# Nanobody mutants against a DUF493 protein

The target is a DUF493 domain-containing protein from a Bdellovibrionales bacterium: MSEEDSANIERLKALLESNHDFPTKYMFKFIVPQTKEREVKNIFPYENVRMNFSKRGKYISITVELLMESSEAVLEVYKAAQSIEGLIAL

Starting nanobody, numbered sequentially: QVQLQESGGGLVQPGGSLRLSCAASGSISSLLAVGWYRQVPGKERELVATINRYGIKSFADSARGRFTISRGNAKNTVYLQMNNLKPEDTAVYYCWSAKSYDVDDSTWGQGTQVTVSS

Folding the sequences together gives this model.
Amino acid sequence: MSEEDSANIERLKALLESNHDFPTKYMFKFIVPQTKEREVKNIFPYENVRMNFSKRGKYISITVELLMESSEAVLEVYKAAQSIEGLIAL
Amino acid sequence: QVQLQESGGGLVQPGGSLRLSCAASGSISSLLAVGWYRQVPGKERELVATINRYGIKSFADSARGRFTISRGNAKNTVYLQMNNLKPEDTAVYYCWSAKSYDVDDSTWGQGTQVTVSS
């Protein structure tokens, strides 16, 4: 892991902690191509994932609200999500 | 309403680099995400890279490892640094932003041409 990656992770952690008191309910919102629906659900295998399709059906807006124990837990979700091609984290 | 204007496109040889800029008329810190899409004639626009309000970045597999995205909040600008460019990167690149969770409520720039050719 590079020094730049470590510094970036610490900055993201600080931003999360300045905006939230963990444990907290945290809302994840993603936009993905419709073909990636299952890959996103695999990140949240036991959770109700709310999905809304775009007008043209090309994209899915995904909303999941979870009780997150720590800023580190939130970052792990984003790390998993970043591996999905075409995913936008909101 | 935020307005987006791209610049920095042009002709470059394979293996070369370009930096695209997207100037926003409103504060980019108020947007949920900003980024770049590209379009080859006859194909749908495809994601290249995004960065959200927390700094979480996303990349298309074709861009991962070669492209970098950043925000200059003081300059109200989003940058796409493209390295090791290949002919298949040839496309019109569009700046994109999301103000809300409704994907149909996105804002697009006018596009800037990137051409990678020997």

All structures and binding outcomes here are computed, and none rests on a measurement.

## Mutant 1

Problem: The template, meaning the best design so far, is the starting nanobody. How does Y101L+D104Q in CDR3 compare?

Solution: Predicted binding is unchanged, so the template stays. Leu101 keeps the tyrosine's contacts with target Lys29 and Leu90 and adds Ser61. Gln104 loses the aspartate's hydrogen bond to the target Lys55 backbone, suggesting that bond is dispensable.

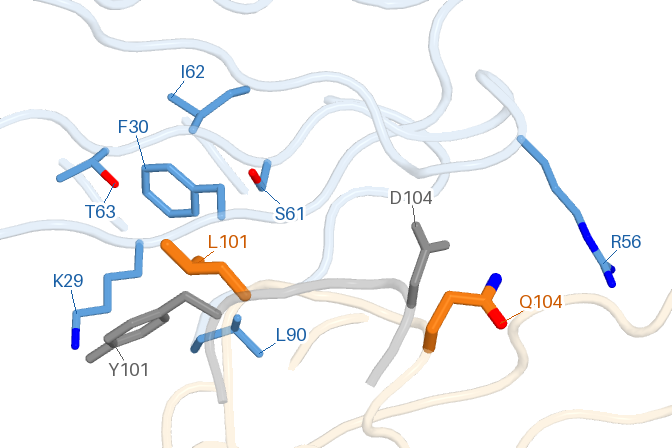
Y101L+D104Q near target Lys29, Ser61 and Leu90, with old side chains gray, new ones orange and target residues blue. Dashes in these pictures mark polar contacts in a single prediction; the text goes by what most predictions agree on, which may be fewer bonds.

## Mutant 2

Problem: What does I56H+K57L do in CDR2?

Solution: It underperforms in silico, with no reliable pose. Ile56 lies against the target helix at Tyr78 and Gln82, where polar histidine may fit poorly. Lys57 bonds to target Gln82 through its backbone, which leucine could also do.

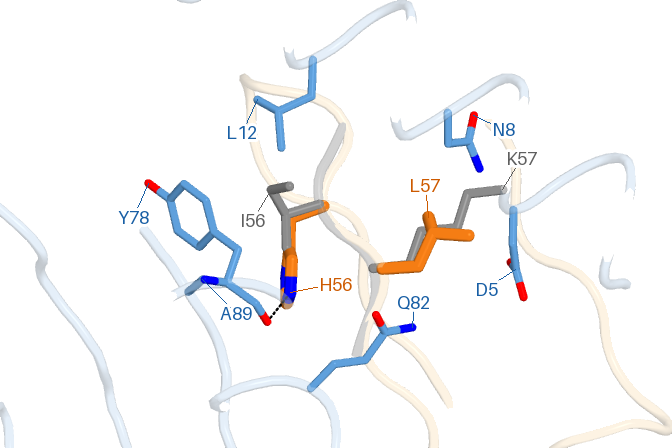
I56H+K57L near target Tyr78 and Gln82.

## Mutant 3

Problem: How does S58N+V103P, spanning CDR2 and CDR3, fare?

Solution: Predicted binding is improved, and this becomes the template. Asn58 keeps serine's hydrogen bond to the target Leu87 backbone and adds packing against Gln82 and Leu87. Pro103 retains valine's contacts with target Ile31 and Ser54 and reaches strand residue Ser61. Either change could be responsible.

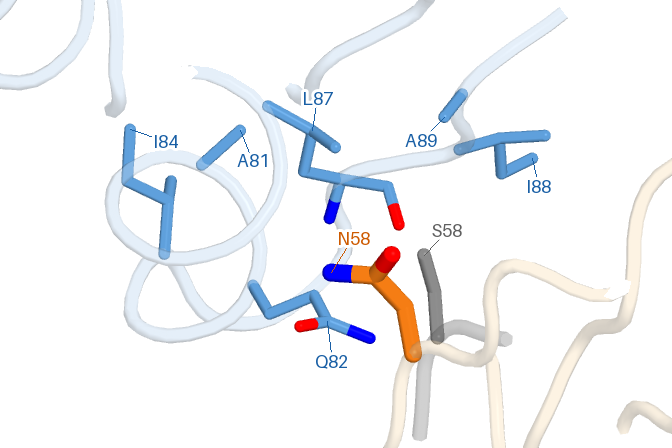
S58N near target Gln82 and Leu87.

## Mutant 4

Problem: What follows from Y54F+P103I?

Solution: Predicted binding holds level, and the template stays. In CDR2, Phe54 rests on target Leu12, which tyrosine only grazes. Ile103 trades target Ser61 for Tyr59 while keeping Ile31 and Ser54, so another nonpolar side chain seems acceptable here.

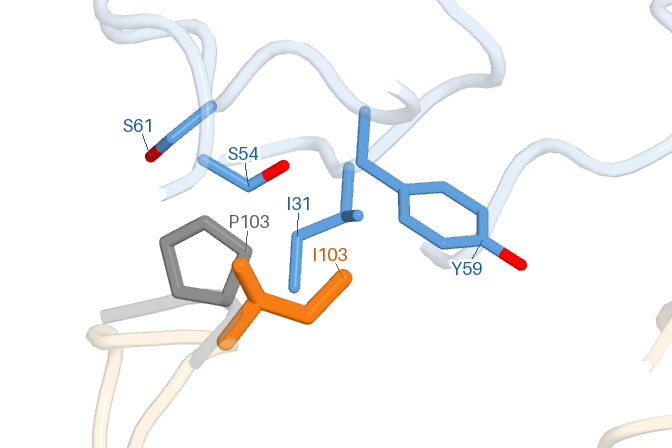
P103I near target Ile31, Ser54, Tyr59 and Ser61.

## Mutant 5

Problem: What happens with N52L+I56D in CDR2?

Solution: Predicted binding is sharply reduced, and no dependable pose emerges. Leucine cannot reproduce the side-chain hydrogen bond from Asn52 to the target Ala89 backbone. Aspartate brings charge to where Ile56 meets target Leu12 and Tyr78. Both could hurt.

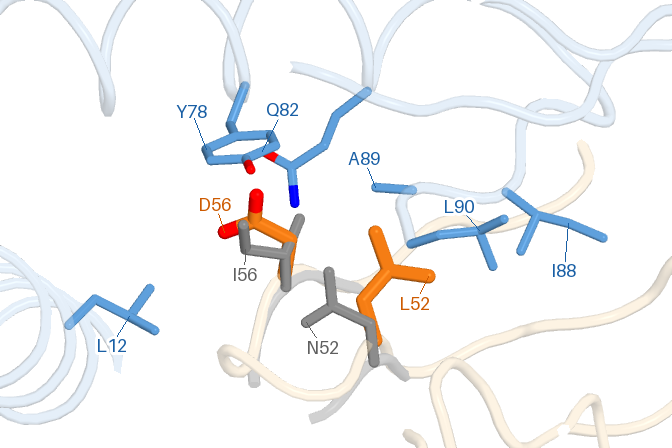
N52L+I56D, laid onto the template's pose, near target Leu12, Tyr78 and Ala89.

## Mutant 6

Problem: How does I56V+K57L compare?

Solution: It ties in silico and is not kept. Val56 holds target Leu12 and Tyr78, exchanging Gln82 for Ala89, while Leu57 preserves the backbone bond to Gln82. Since K57L is tolerated here, histidine is the likelier problem in mutant 2.

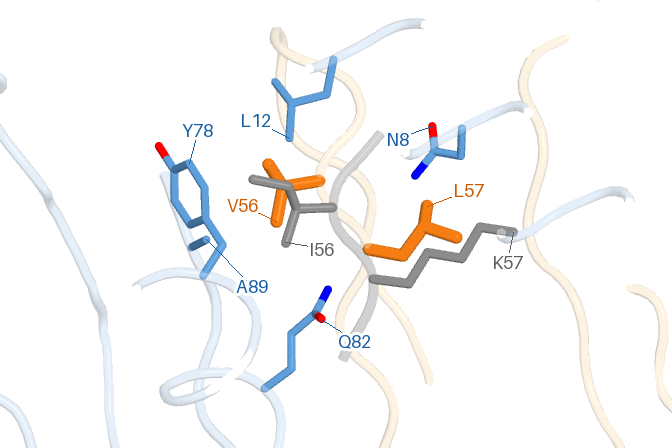
I56V+K57L near target Leu12, Tyr78, Gln82 and Ala89.

## Mutant 7

Problem: What is the effect of T50A+N52D in CDR2?

Solution: The mutant underperforms badly in silico, without a trustworthy pose. Alanine offers less surface than Thr50 to target Ile88. Aspartate, unlike Asn52, cannot donate a side-chain hydrogen bond and puts charge beside target Ala89. Their effects cannot be separated.

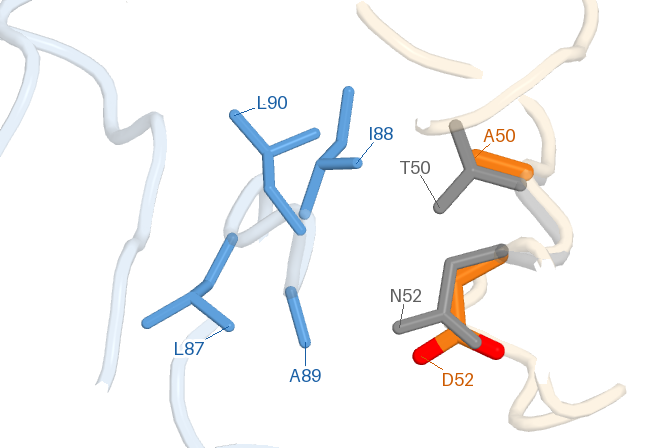
T50A+N52D near target Ile88 and Ala89.

## Mutant 8

Problem: What does S100M+P103K do in CDR3?

Solution: Predicted binding is reduced. Ser100 only brushes target Leu90, and methionine finds no lasting contact. Lys103 touches target Tyr59 but gives up proline's Ile31, Ser54 and Ser61, suggesting that a long, charged side chain suits this patch poorly.

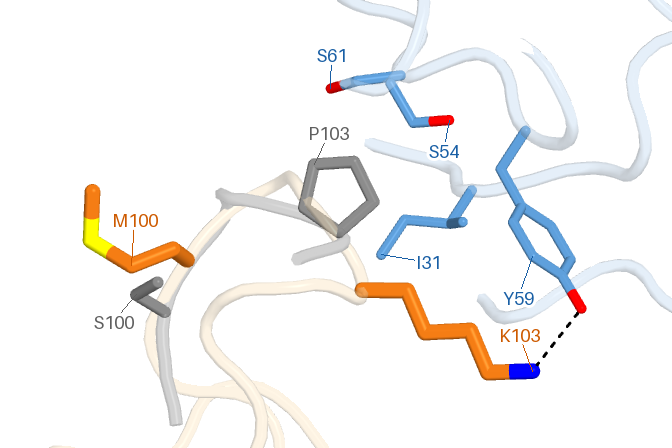
S100M+P103K near target Ile31, Ser54, Tyr59 and Ser61.

## Mutant 9

Problem: How does P103R+D104N fare?

Solution: It underperforms in silico. Neither new residue holds the target, so the contacts these positions made with Ile31, Ser54, Lys55 and Ser61 vanish. Binder Asn58 also loses its hydrogen bond. Arginine is the stronger suspect, since mutant 1 tolerates losing Asp104.

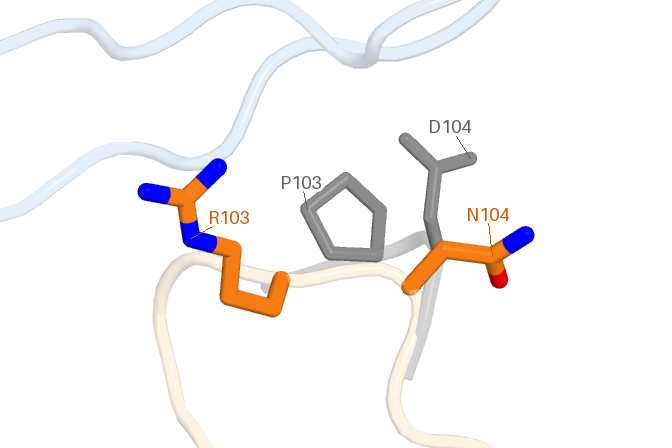
P103R+D104N, with the template laid onto the new pose and no target residue close enough to draw.

## Mutant 10

Problem: What comes of Y101S+D104G?

Solution: Predicted binding is unchanged, as is the template. Ser101 gives up tyrosine's packing on target Lys29 and Leu90, but its backbone bonds to Ser61, perhaps compensating. Gly104 lets go of target Ser54 and Lys55 at no evident cost.

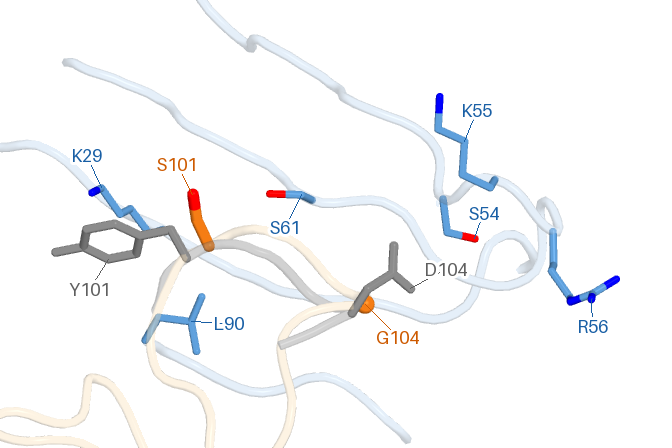
Y101S+D104G near target Lys29, Lys55, Ser61 and Leu90.

## Mutant 11

Problem: How does Y54F+P103S compare?

Solution: Predicted binding is reduced. Phe54 again meets target Leu12, while Ser103 keeps only Ile31. This differs from mutant 4 solely at position 103, so serine is the liability, probably because it is too small and polar to cover the patch.

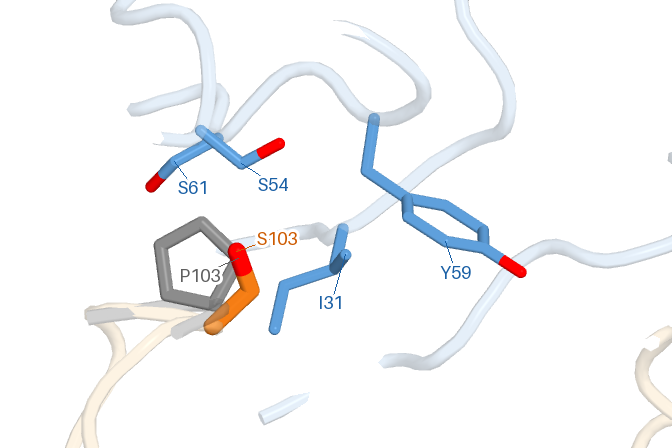
P103S near target Ile31, Ser54 and Ser61.

## Mutant 12

Problem: What happens with W96I+P103L in CDR3?

Solution: The pair underperforms in silico. Trp96 covers target Ile88, whereas the smaller isoleucine makes no stable contact. Leu103 still packs, against target Ile31, Tyr59 and Ile88, so losing the large ring may be the greater cost.

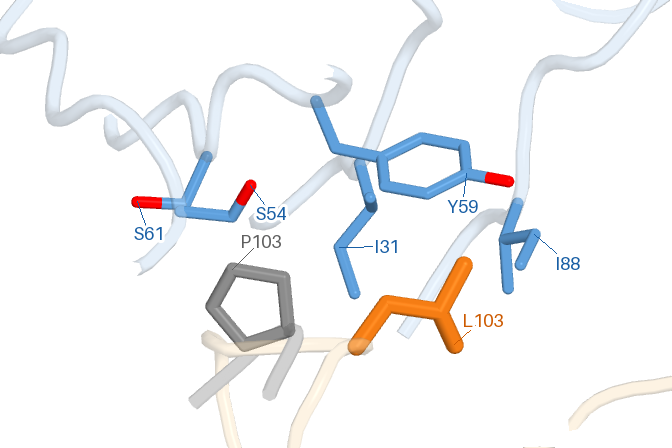
P103L near target Ile31, Tyr59 and Ile88.

## Mutant 13

Problem: What does P103L+D104E do?

Solution: It matches the template in silico and is set aside. Leu103 contacts target Ile31 and Tyr59, and Glu104 merely skims Lys55, losing aspartate's hydrogen bond. Leucine's tolerance here points to W96I as the trouble in mutant 12.

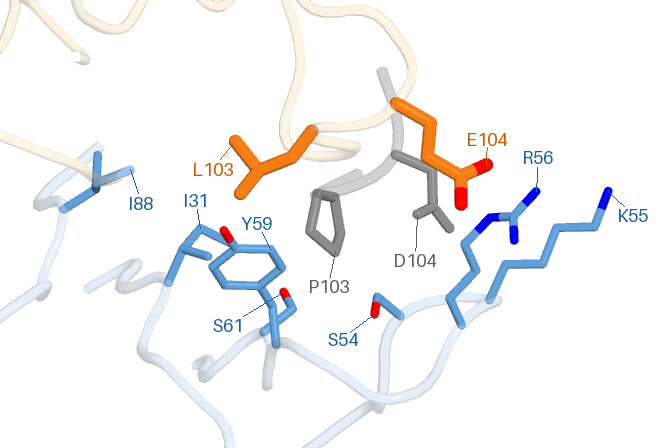
P103L+D104E near target Ile31, Lys55 and Tyr59.

## Mutant 14

Problem: What is the effect of N52L+Y101D?

Solution: Predicted binding is greatly reduced, and the pose is uncertain. Asp101 replaces a ring lying on target Lys29 and Leu90 with a charge. Leu52 removes the amide that bonds to target Ala89, and its recurrence from mutant 5 makes it suspect.

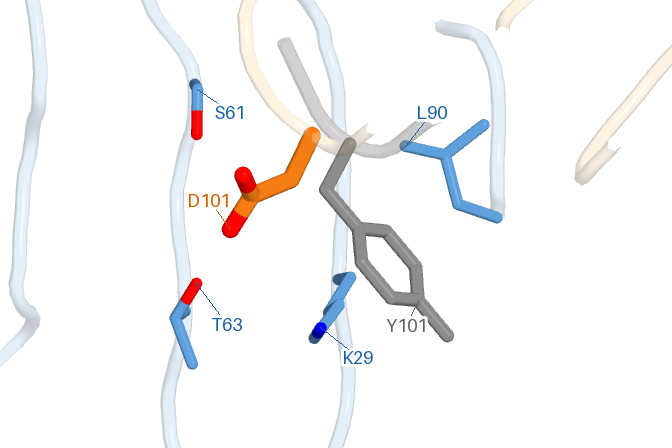
Y101D near target Lys29 and Leu90.

## Mutant 15

Problem: How does N52H+Y54L fare?

Solution: It underperforms in silico. His52 packs against target Ala89 and Leu90 and moves the hydrogen bond from the Ala89 backbone to that of Leu90. Leu54 gains target Tyr78. These plausible contacts do not explain the loss.

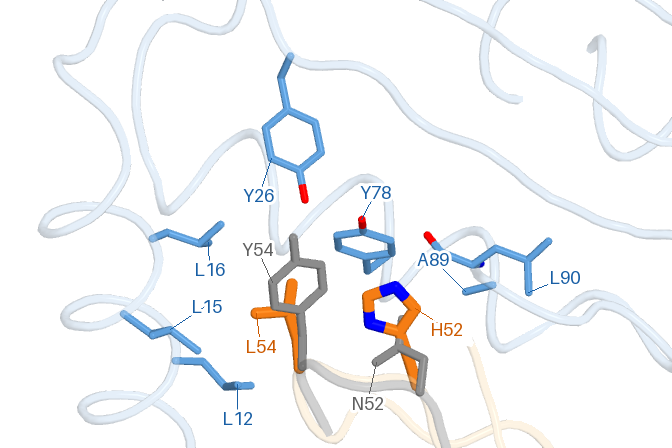
N52H+Y54L near target Tyr78, Ala89 and Leu90.

## Mutant 16

Problem: What follows from L32P+Y101A, in CDR1 and CDR3?

Solution: The mutant outperforms in silico and becomes the template. Pro32 keeps leucine's contact with target Leu90 and may stiffen its loop. Ala101 trades tyrosine's packing for a backbone bond to target Ser61. Ser101 forms that bond without a gain, so it is not a complete explanation.

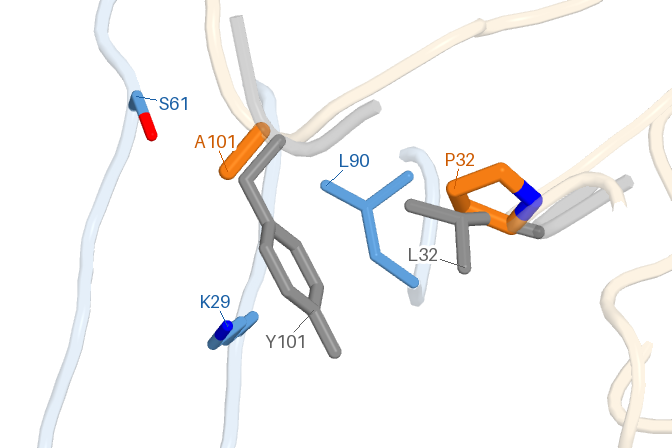
L32P+Y101A near target Lys29, Ser61 and Leu90.

## Mutant 17

Problem: What does N52V+A98L do?

Solution: Predicted binding is steeply reduced. Val52 still touches target Ala89 but loses both the hydrogen bond and Leu90. In CDR3, Leu98 adds little beyond alanine's glancing contact with target Leu90, and binder Ala101 and Pro103 release target Ser61. Added bulk may displace that loop.

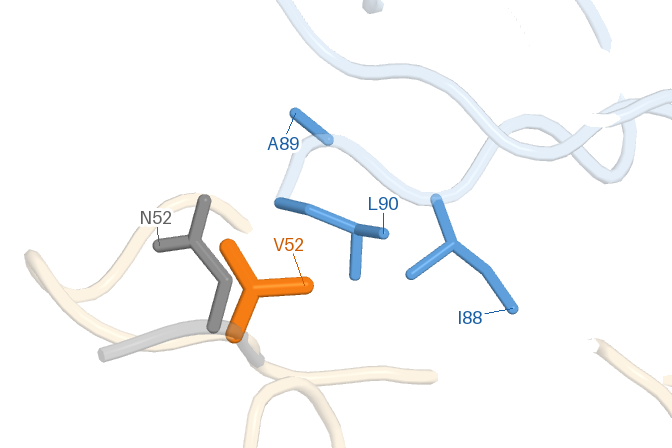
N52V near target Ala89 and Leu90.

## Mutant 18

Problem: How does N58Y+S100D compare?

Solution: It underperforms in silico. Tyr58 spreads onto target Ala81 and Ala89 but swaps asparagine's bond to the Leu87 backbone for one to Tyr78. Asp100, like serine, hardly reaches the target. Packing by binder Val56's neighbors is not enough to settle the cause, and the ring's bulk or the new charge could be responsible.

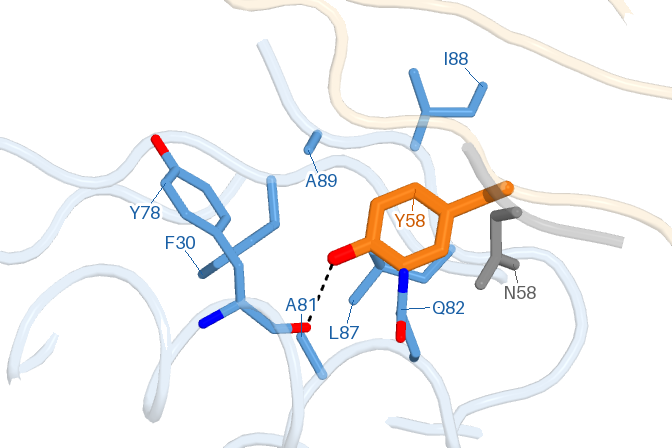
N58Y near target Tyr78, Ala81, Leu87 and Ala89.

## Mutant 19

Problem: What comes of Y54M+I56V?

Solution: Predicted binding is improved, and both changes are kept. Where tyrosine makes only glancing contact, flexible Met54 settles against target helix residues Leu12, Leu15, Leu16 and Tyr78. Val56 keeps isoleucine's contacts except target Gln82. Valine brings no gain in mutant 6, so methionine is the likelier contributor, though it is never tested alone.

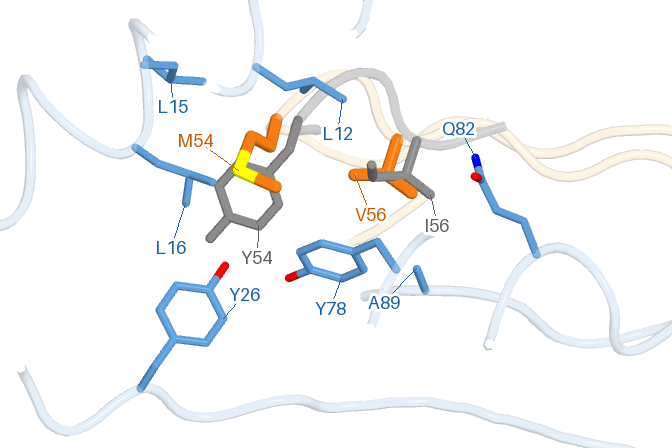
Y54M+I56V near target Leu12, Leu15, Leu16 and Tyr78.

## What the target wants

The best design carries L32P+Y54M+I56V+S58N+Y101A+V103P and far outperforms the starting nanobody in silico, with a confidently modelled interface.

Final sequence: QVQLQESGGGLVQPGGSLRLSCAASGSISSLPAVGWYRQVPGKERELVATINRMGVKNFADSARGRFTISRGNAKNTVYLQMNNLKPEDTAVYYCWSAKSADPDDSTWGQGTQVTVSS

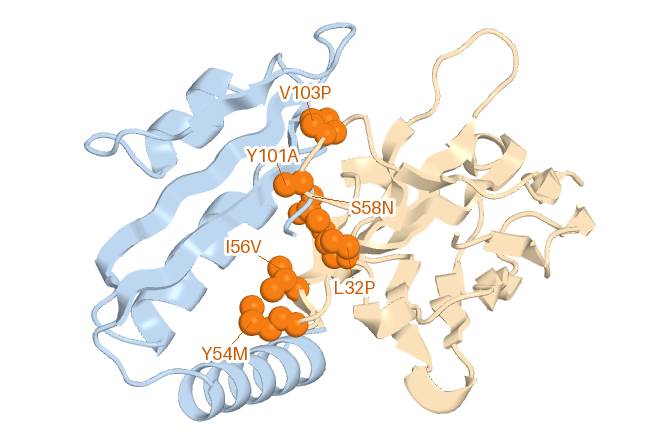
The final complex, with the target pale blue, the binder pale orange and side chains that differ from the start as orange spheres.

The predictions favor nonpolar cover for the target's helices, from methionine at binder position 54 and valine or isoleucine at 56. Along the target's C-terminal stretch, they favor keeping binder Leu47, Thr50 and Trp96 around Ile88, Pro32 against Leu90, and Asn58 bonded to the Leu87 backbone. Binder Asn52 is best left alone: every mutant replacing it underperforms, although each carries a second change. Its fit may matter as much as its hydrogen bond, which the final model lacks.

Near the target's strands, the predictions favor proline or another nonpolar residue at binder position 103, and accept a small residue at 101 whose backbone reaches target Ser61. Binder positions 57 and 104 appear permissive. The changes to avoid are histidine or aspartate at 56, serine, lysine or arginine at 103, and probably a smaller side chain at 96.